Scientist: The target is Protein yippee-like, from Bilateria: TPIIYLPRSHRTYSCVHCRAHLARHEELISKSFQGSHGRAYLFNSVVNVGCGPAEQRLLLTGLHSVADIFCQSCKTTLGWKYEQAFESSQKYKEGKFIIEMSHMVKENGWD

The starting nanobody, numbered sequentially rather than by an antibody scheme, is: EVQLVESGGGLVQAGGSLRLSCVASGILLSPGLYAWYRQPPGNERDWVATIIGDSPDYADSVKGRFTVSRDNAKNTLYLQMNSLEPEDTATYYCWDGLRNIWGQGTLVTVSS

Colleague: Every structure and every effect on binding here comes from computation, not experiment.

Scientist: Would p.Asp57Lys, in the binder's CDR2, disrupt binding to the target?

Colleague: Yes, predicted binding is severely disrupted. Asp57 hydrogen-bonds to target Ser30 and Ser32 and to the backbone of Lys31 and Ser32, while resting against Lys31. With lysine, no reliable complex emerges. Lysine's side chain cannot accept hydrogen bonds, and its charge probably repels target Lys31. The starting design remains the parent.

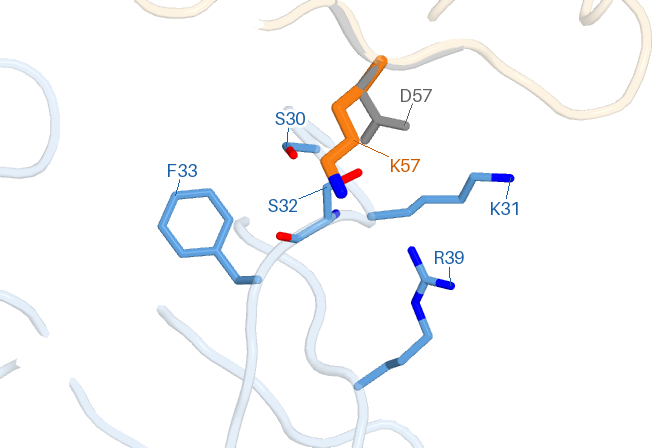
p.Asp57Lys overlaid on the parent's pose near target Ser30, Lys31 and Ser32, with the old side chain gray, the new one orange and target residues blue. The close-ups each come from a single predicted structure, whose polar contacts are dashed; a bond that most other predictions lack is treated as absent in the text.

Scientist: Tell me whether p.Gly53Glu, also in CDR2, raises binding.

Colleague: It doesn't; predicted binding is essentially flat. Gly53 has no consistent contact with the target, and glutamate only grazes target Ser89. This position seems to have room for a side chain but little for it to grip. The parent stays.

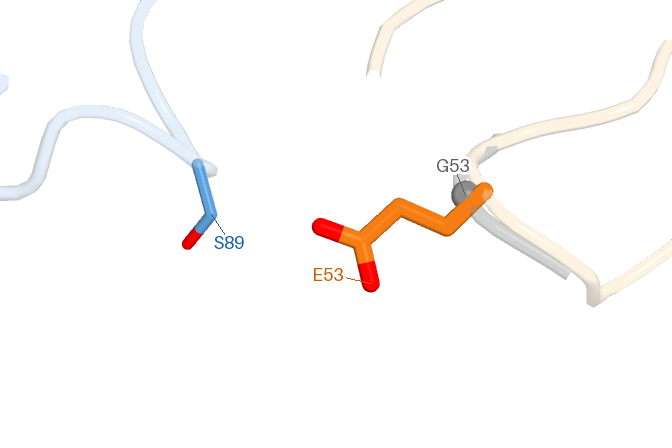
p.Gly53Glu beside target Ser89.

Scientist: Say we engineer p.Ile52Phe into the same loop. Gain, loss, or no real change in binding?

Colleague: A large predicted loss. Ile52 nestles against target Phe33 and Tyr92, whereas the variant cannot be placed with confidence. Phenylalanine is also hydrophobic, so the likely problem is fitting a larger, flat ring where a compact, branched side chain sits.

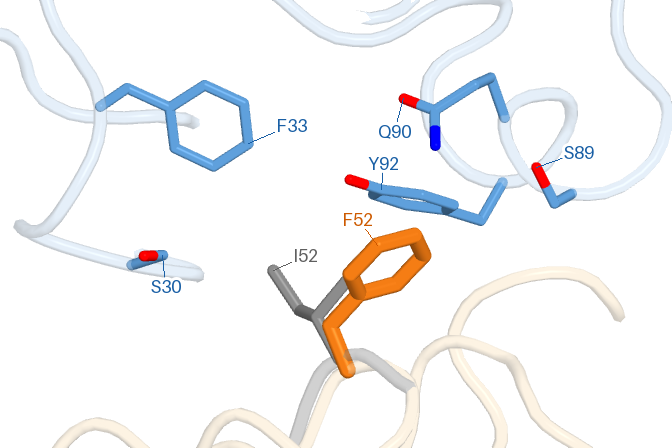
p.Ile52Phe overlaid on the parent's pose near target Phe33 and Tyr92.

Scientist: Would p.Leu33Met, in CDR1, disrupt binding?

Colleague: No, modelled binding looks undisturbed. Methionine lies against target Ile29 and Tyr92, just as leucine does. A flexible, nonpolar side chain of similar volume apparently covers this patch equally well. With no clear gain, the substitution is not kept.

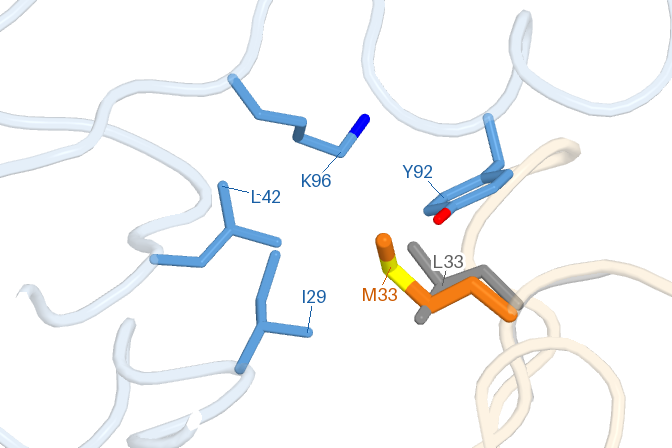
p.Leu33Met with target Ile29, Leu42, Tyr92 and Lys96.

Scientist: Does pairing p.Ile52Tyr with p.Tyr58Asp in CDR2 raise binding?

Colleague: It doesn't; it lowers predicted binding sharply. In the parent, Ile52 meets target Phe33 and Tyr92, and the backbone of Tyr58 hydrogen-bonds to target Lys31. The variant has no dependable binding arrangement. Another ring at 52 may crowd the site, but this trial cannot separate the two substitutions.

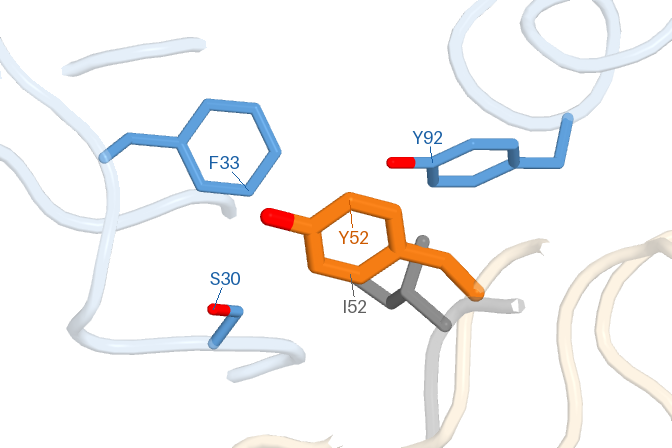
p.Ile52Tyr with target Ser30, Phe33 and Tyr92.

Scientist: Suppose we put p.Leu98Val into CDR3. Gain, loss, or no real change?

Colleague: A predicted gain. Leu98 only brushes target Lys91 and Tyr92, while valine settles against Tyr92. Next door, the backbone of binder Gly97 gains a hydrogen bond to target Lys96. The shorter side chain plausibly lets the loop sit more snugly. This variant becomes the parent.

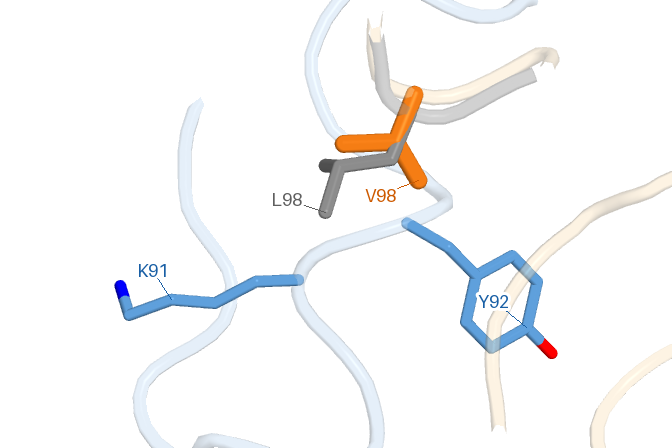
p.Leu98Val beside target Lys91 and Tyr92.

Scientist: Would p.Leu33Lys in CDR1 with p.Thr50Leu in CDR2 disrupt binding?

Colleague: Yes, the predicted disruption is severe, leaving no credible complex. Both original residues touch target Ile29; Leu33 also reaches target Tyr92, and Thr50 hydrogen-bonds to the Ile29 backbone. Lysine brings charge to a nonpolar patch, while leucine removes a hydroxyl and adds bulk. Either could be responsible.

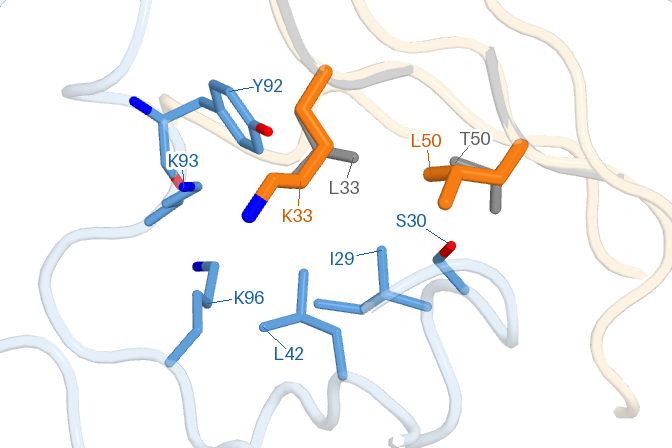
p.Leu33Lys and p.Thr50Leu overlaid on the parent's pose near target Ile29 and Tyr92.

Scientist: Say whether p.Ile52Trp raises binding.

Colleague: It doesn't; computed binding falls steeply. Isoleucine's fit against target Phe33 and Tyr92 gives way to an uncertain placement of the whole binder. Like phenylalanine, tryptophan probably needs more room than is available. Aromatic residues on a target do not necessarily call for an aromatic partner.

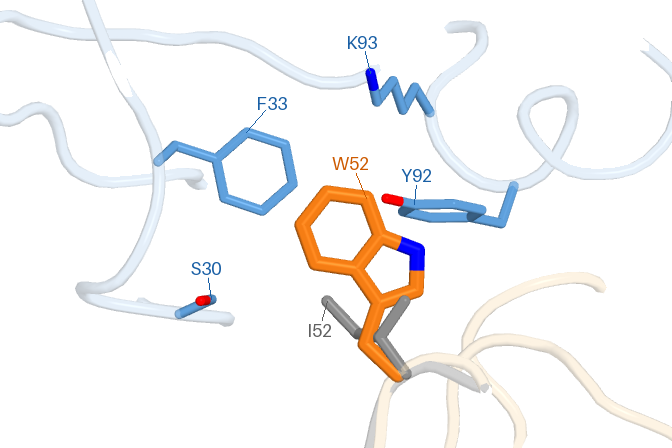
p.Ile52Trp overlaid on the parent's pose near target Phe33, Tyr92 and Lys93.

Scientist: Say we give the binder p.Ser30Lys in CDR1 and p.Gly53Glu in CDR2. Gain, loss, or no real change?

Colleague: A gain in predicted binding, and both enter the parent. Neither serine nor lysine at binder position 30 keeps a target contact, and Glu53 adds only a glancing touch on target Ser89, so the contacts don't explain it. The glutamate alone is neutral in the starting design, which hints at the lysine or the combination, but no trial isolates the lysine.

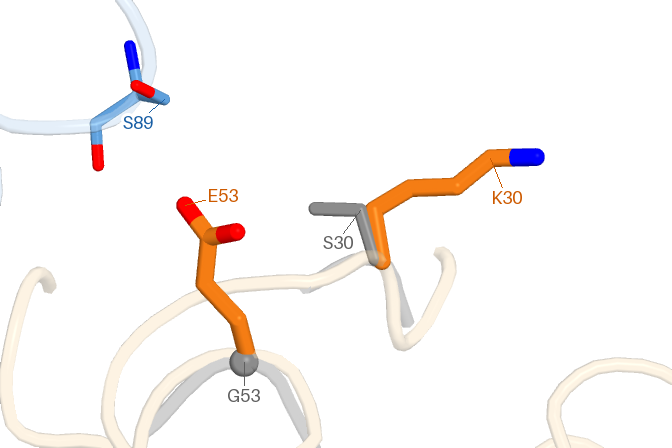
Binder substitutions p.Ser30Lys and p.Gly53Glu, with target Ser89.

Scientist: Would p.Thr50Pro disrupt binding?

Colleague: Yes, binding is predicted to weaken. Proline loses threonine's hydrogen bond to the target Ile29 backbone and scarcely reaches that residue. Binder Asp57 also loses its bonds to target Ser30 and the backbone of Lys31 and Ser32, suggesting that CDR2 sits differently. New contacts, from binder Arg45 to target Glu26 and from binder Glu53 to target Ser89 and Tyr92, apparently cannot compensate.

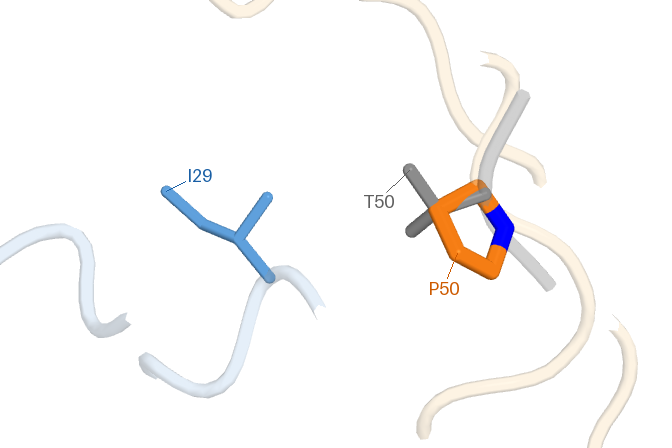
p.Thr50Pro beside target Ile29.

Scientist: Does p.Thr50Leu on its own raise binding?

Colleague: No, it greatly lowers predicted binding. Threonine both touches target Ile29 and bonds to its backbone; with leucine, the binder finds no convincing position. Leucine and proline both lack the hydroxyl, and leucine's bulk may add a clash. This substitution could therefore account for the earlier loss alongside p.Leu33Lys, leaving that lysine's effect unknown.

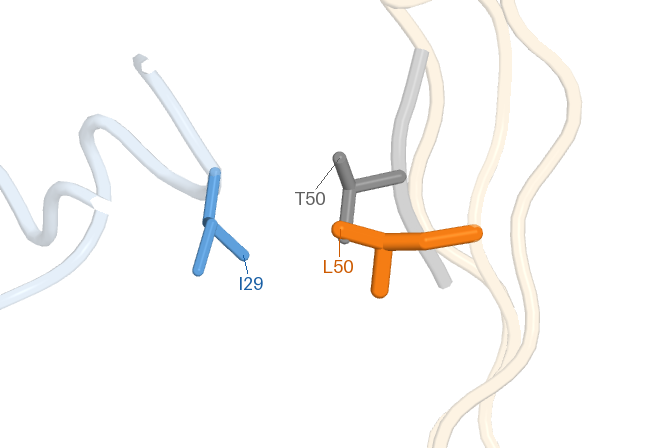
p.Thr50Leu beside target Ile29.

Scientist: Suppose we combine p.Leu33Ile and p.Ile52Phe. Gain, loss, or no real change?

Colleague: A large computed loss. The parent's Leu33 and Ile52 share target Tyr92 and touch target Ile29 and Phe33, respectively, but the variant yields no trustworthy complex. Since p.Ile52Phe is already very damaging alone, this says little about isoleucine at 33.

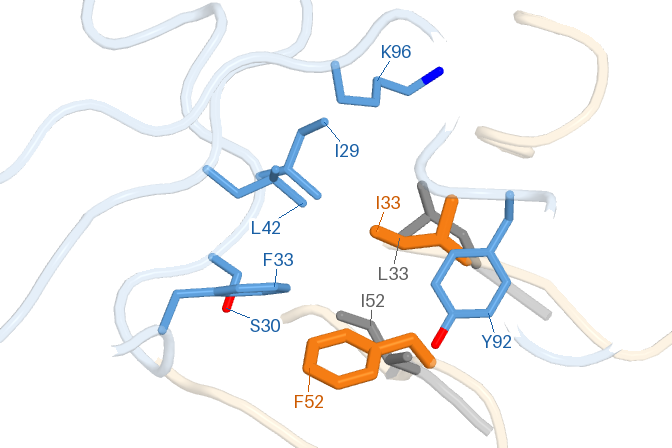
p.Leu33Ile and p.Ile52Phe with target Ile29, Phe33 and Tyr92.

Scientist: Would p.Leu33Asp disrupt binding?

Colleague: Yes, drastically, according to the prediction. Leucine covers target Ile29 and Tyr92, while aspartate leaves the binder's placement unresolved. Burying a carboxylate against nonpolar groups strips away its water with little in return. That would explain why methionine is tolerated here and aspartate is not.

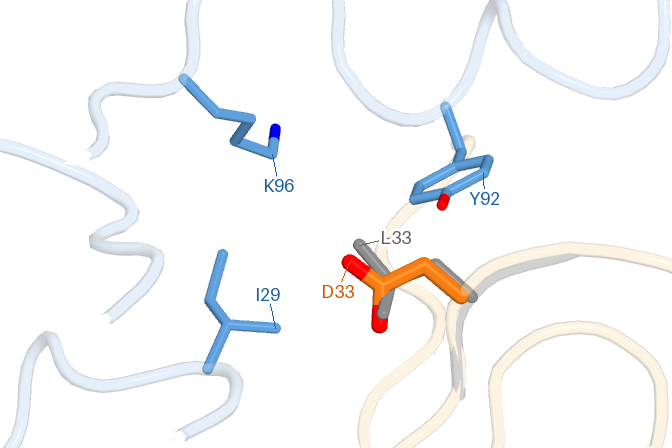
p.Leu33Asp overlaid on the parent's pose near target Ile29, Tyr92 and Lys96.

Scientist: Tell me whether p.Leu29Ser, in the binder's CDR1, raises binding.

Colleague: It does in the prediction. Neither leucine nor serine here holds a contact with the target, but nearby binder Pro31 now rests against target Ser88, Ser89 and Tyr92. The effect looks indirect: a smaller, polar residue may let CDR1 lean toward the target. The substitution joins the parent.

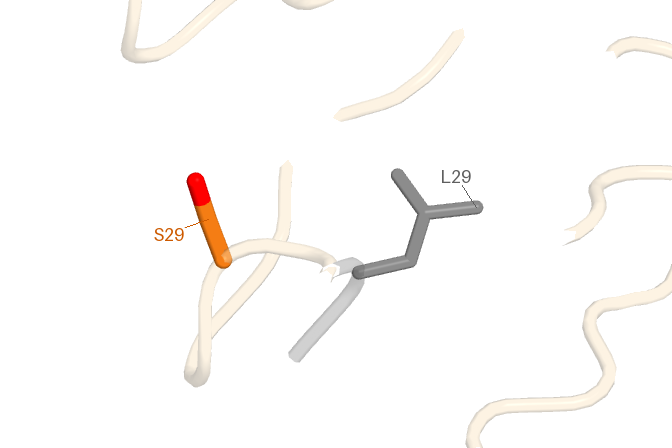
Binder substitution p.Leu29Ser, with the old binder overlaid on the new pose and no target residue near enough to draw.

Scientist: Say we restore the original CDR3 residue with p.Val98Leu. Gain, loss, or no real change?

Colleague: A predicted loss. Leucine contacts target Tyr92, as valine does, but binder Pro31 loses its contacts with target Ser88 and Tyr92. The two loops share that tyrosine, so a longer side chain in CDR3 may keep CDR1 from settling. Val98 stays.

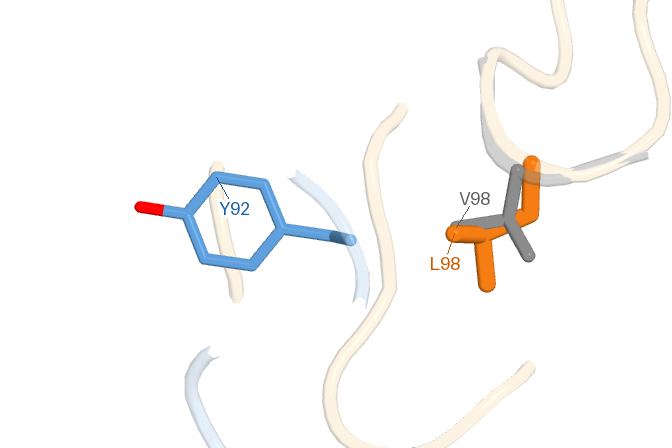
p.Val98Leu beside target Tyr92.

Scientist: Would p.Thr50Tyr together with p.Ile52Met disrupt binding?

Colleague: Yes, modelled binding is badly disrupted, with no well-defined complex. Tyrosine has a hydroxyl, but probably holds it too far out to reproduce threonine's bond to the target Ile29 backbone. Methionine gives up isoleucine's branched shape against target Phe33 and Tyr92. Their separate effects are unknown.

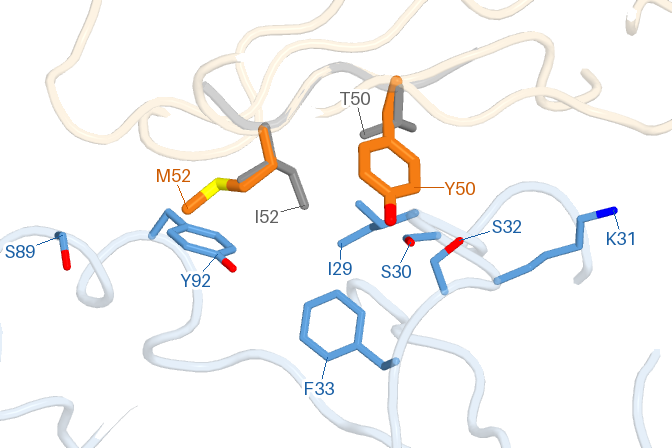
p.Thr50Tyr and p.Ile52Met overlaid on the parent's pose near target Ile29, Phe33 and Tyr92.

Scientist: Say whether p.Ile52Leu with p.Asp57Asn raises binding.

Colleague: It doesn't; predicted binding drops a long way, and the binder cannot be reliably positioned. Leucine moves the branch point of the side chain facing target Phe33 and Tyr92, while asparagine removes the charge facing target Ser30 through Ser32. Both preserve size, but the pair cannot tell us which change matters.

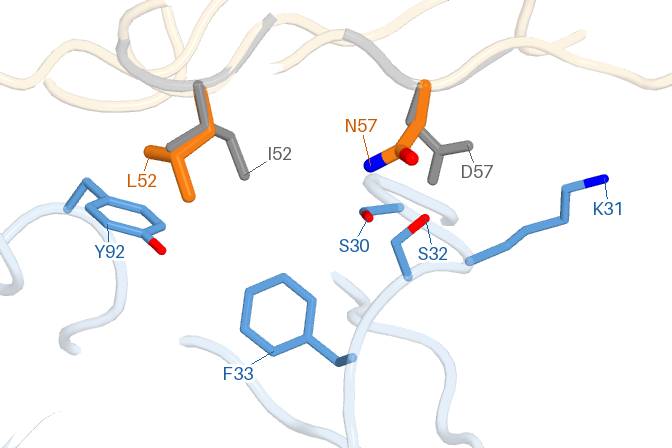
p.Ile52Leu and p.Asp57Asn overlaid on the parent's pose near target Ser30 through Phe33 and Tyr92.

Scientist: Suppose we introduce p.Asp57Asn alone. Gain, loss, or no real change?

Colleague: A large predicted loss. Asparagine keeps the hydrogen bond to the target Lys31 backbone but loses those to Ser30 and Ser32. Farther away, binder Pro31 parts from target Tyr92, and binder Gly97 loses its bond to target Lys96. Together with the lysine result, this suggests that the site needs a carboxylate, whose oxygens can both accept hydrogen bonds. It also leaves leucine at 52 an open question.

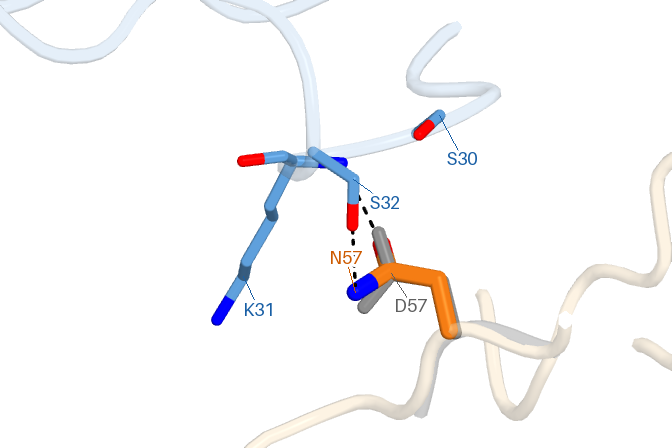
p.Asp57Asn with target Ser30, Lys31 and Ser32.

Scientist: Which design comes out best overall?

Colleague: The one carrying p.Leu29Ser, p.Ser30Lys, p.Gly53Glu and p.Leu98Val. Its predicted binding is far better than the starting design's, with moderate confidence in the modelled interface. Its sequence is: EVQLVESGGGLVQAGGSLRLSCVASGILSKPGLYAWYRQPPGNERDWVATIIEDSPDYADSVKGRFTVSRDNAKNTLYLQMNSLEPEDTATYYCWDGVRNIWGQGTLVTVSS

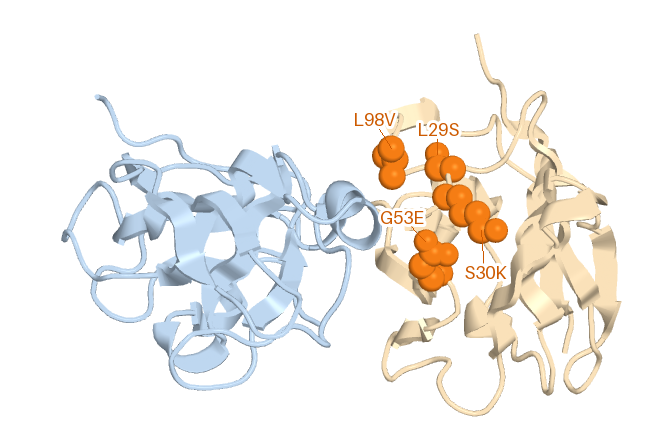
The whole final complex, with the target pale blue, the binder pale orange and the side chains that differ from the start as orange spheres.

Scientist: So what does this target want from a binder?

Colleague: The predictions favor a close polar match to target Leu28 through Ser32, with aspartate at binder position 57 for the serines and backbone, and threonine at 50 for Ile29. Around target Tyr92, they favor modestly sized nonpolar binder residues: proline at 31, leucine or methionine at 33, isoleucine at 52, and valine over leucine at 98. Positions without target contacts can matter too, as binder Ser29 suggests.

The modelled framework also contributes, although no trial varies it. Binder Glu44 and Asp46 form salt bridges with target Arg11, and binder Asp60 with target Lys31. Binder Tyr37 bonds to the target Leu28 backbone, and binder Trp47 lies across target Leu28, Ile29 and Lys31. In CDR3, Trp95 meets target Ile29 and Asn44, and the Gly97 backbone bonds to target Lys96.

In the binder, the predictions argue against aromatic rings at 52, proline or added bulk at 50, aspartate at 33, and giving up the carboxylate at 57, even for a residue as similar as asparagine.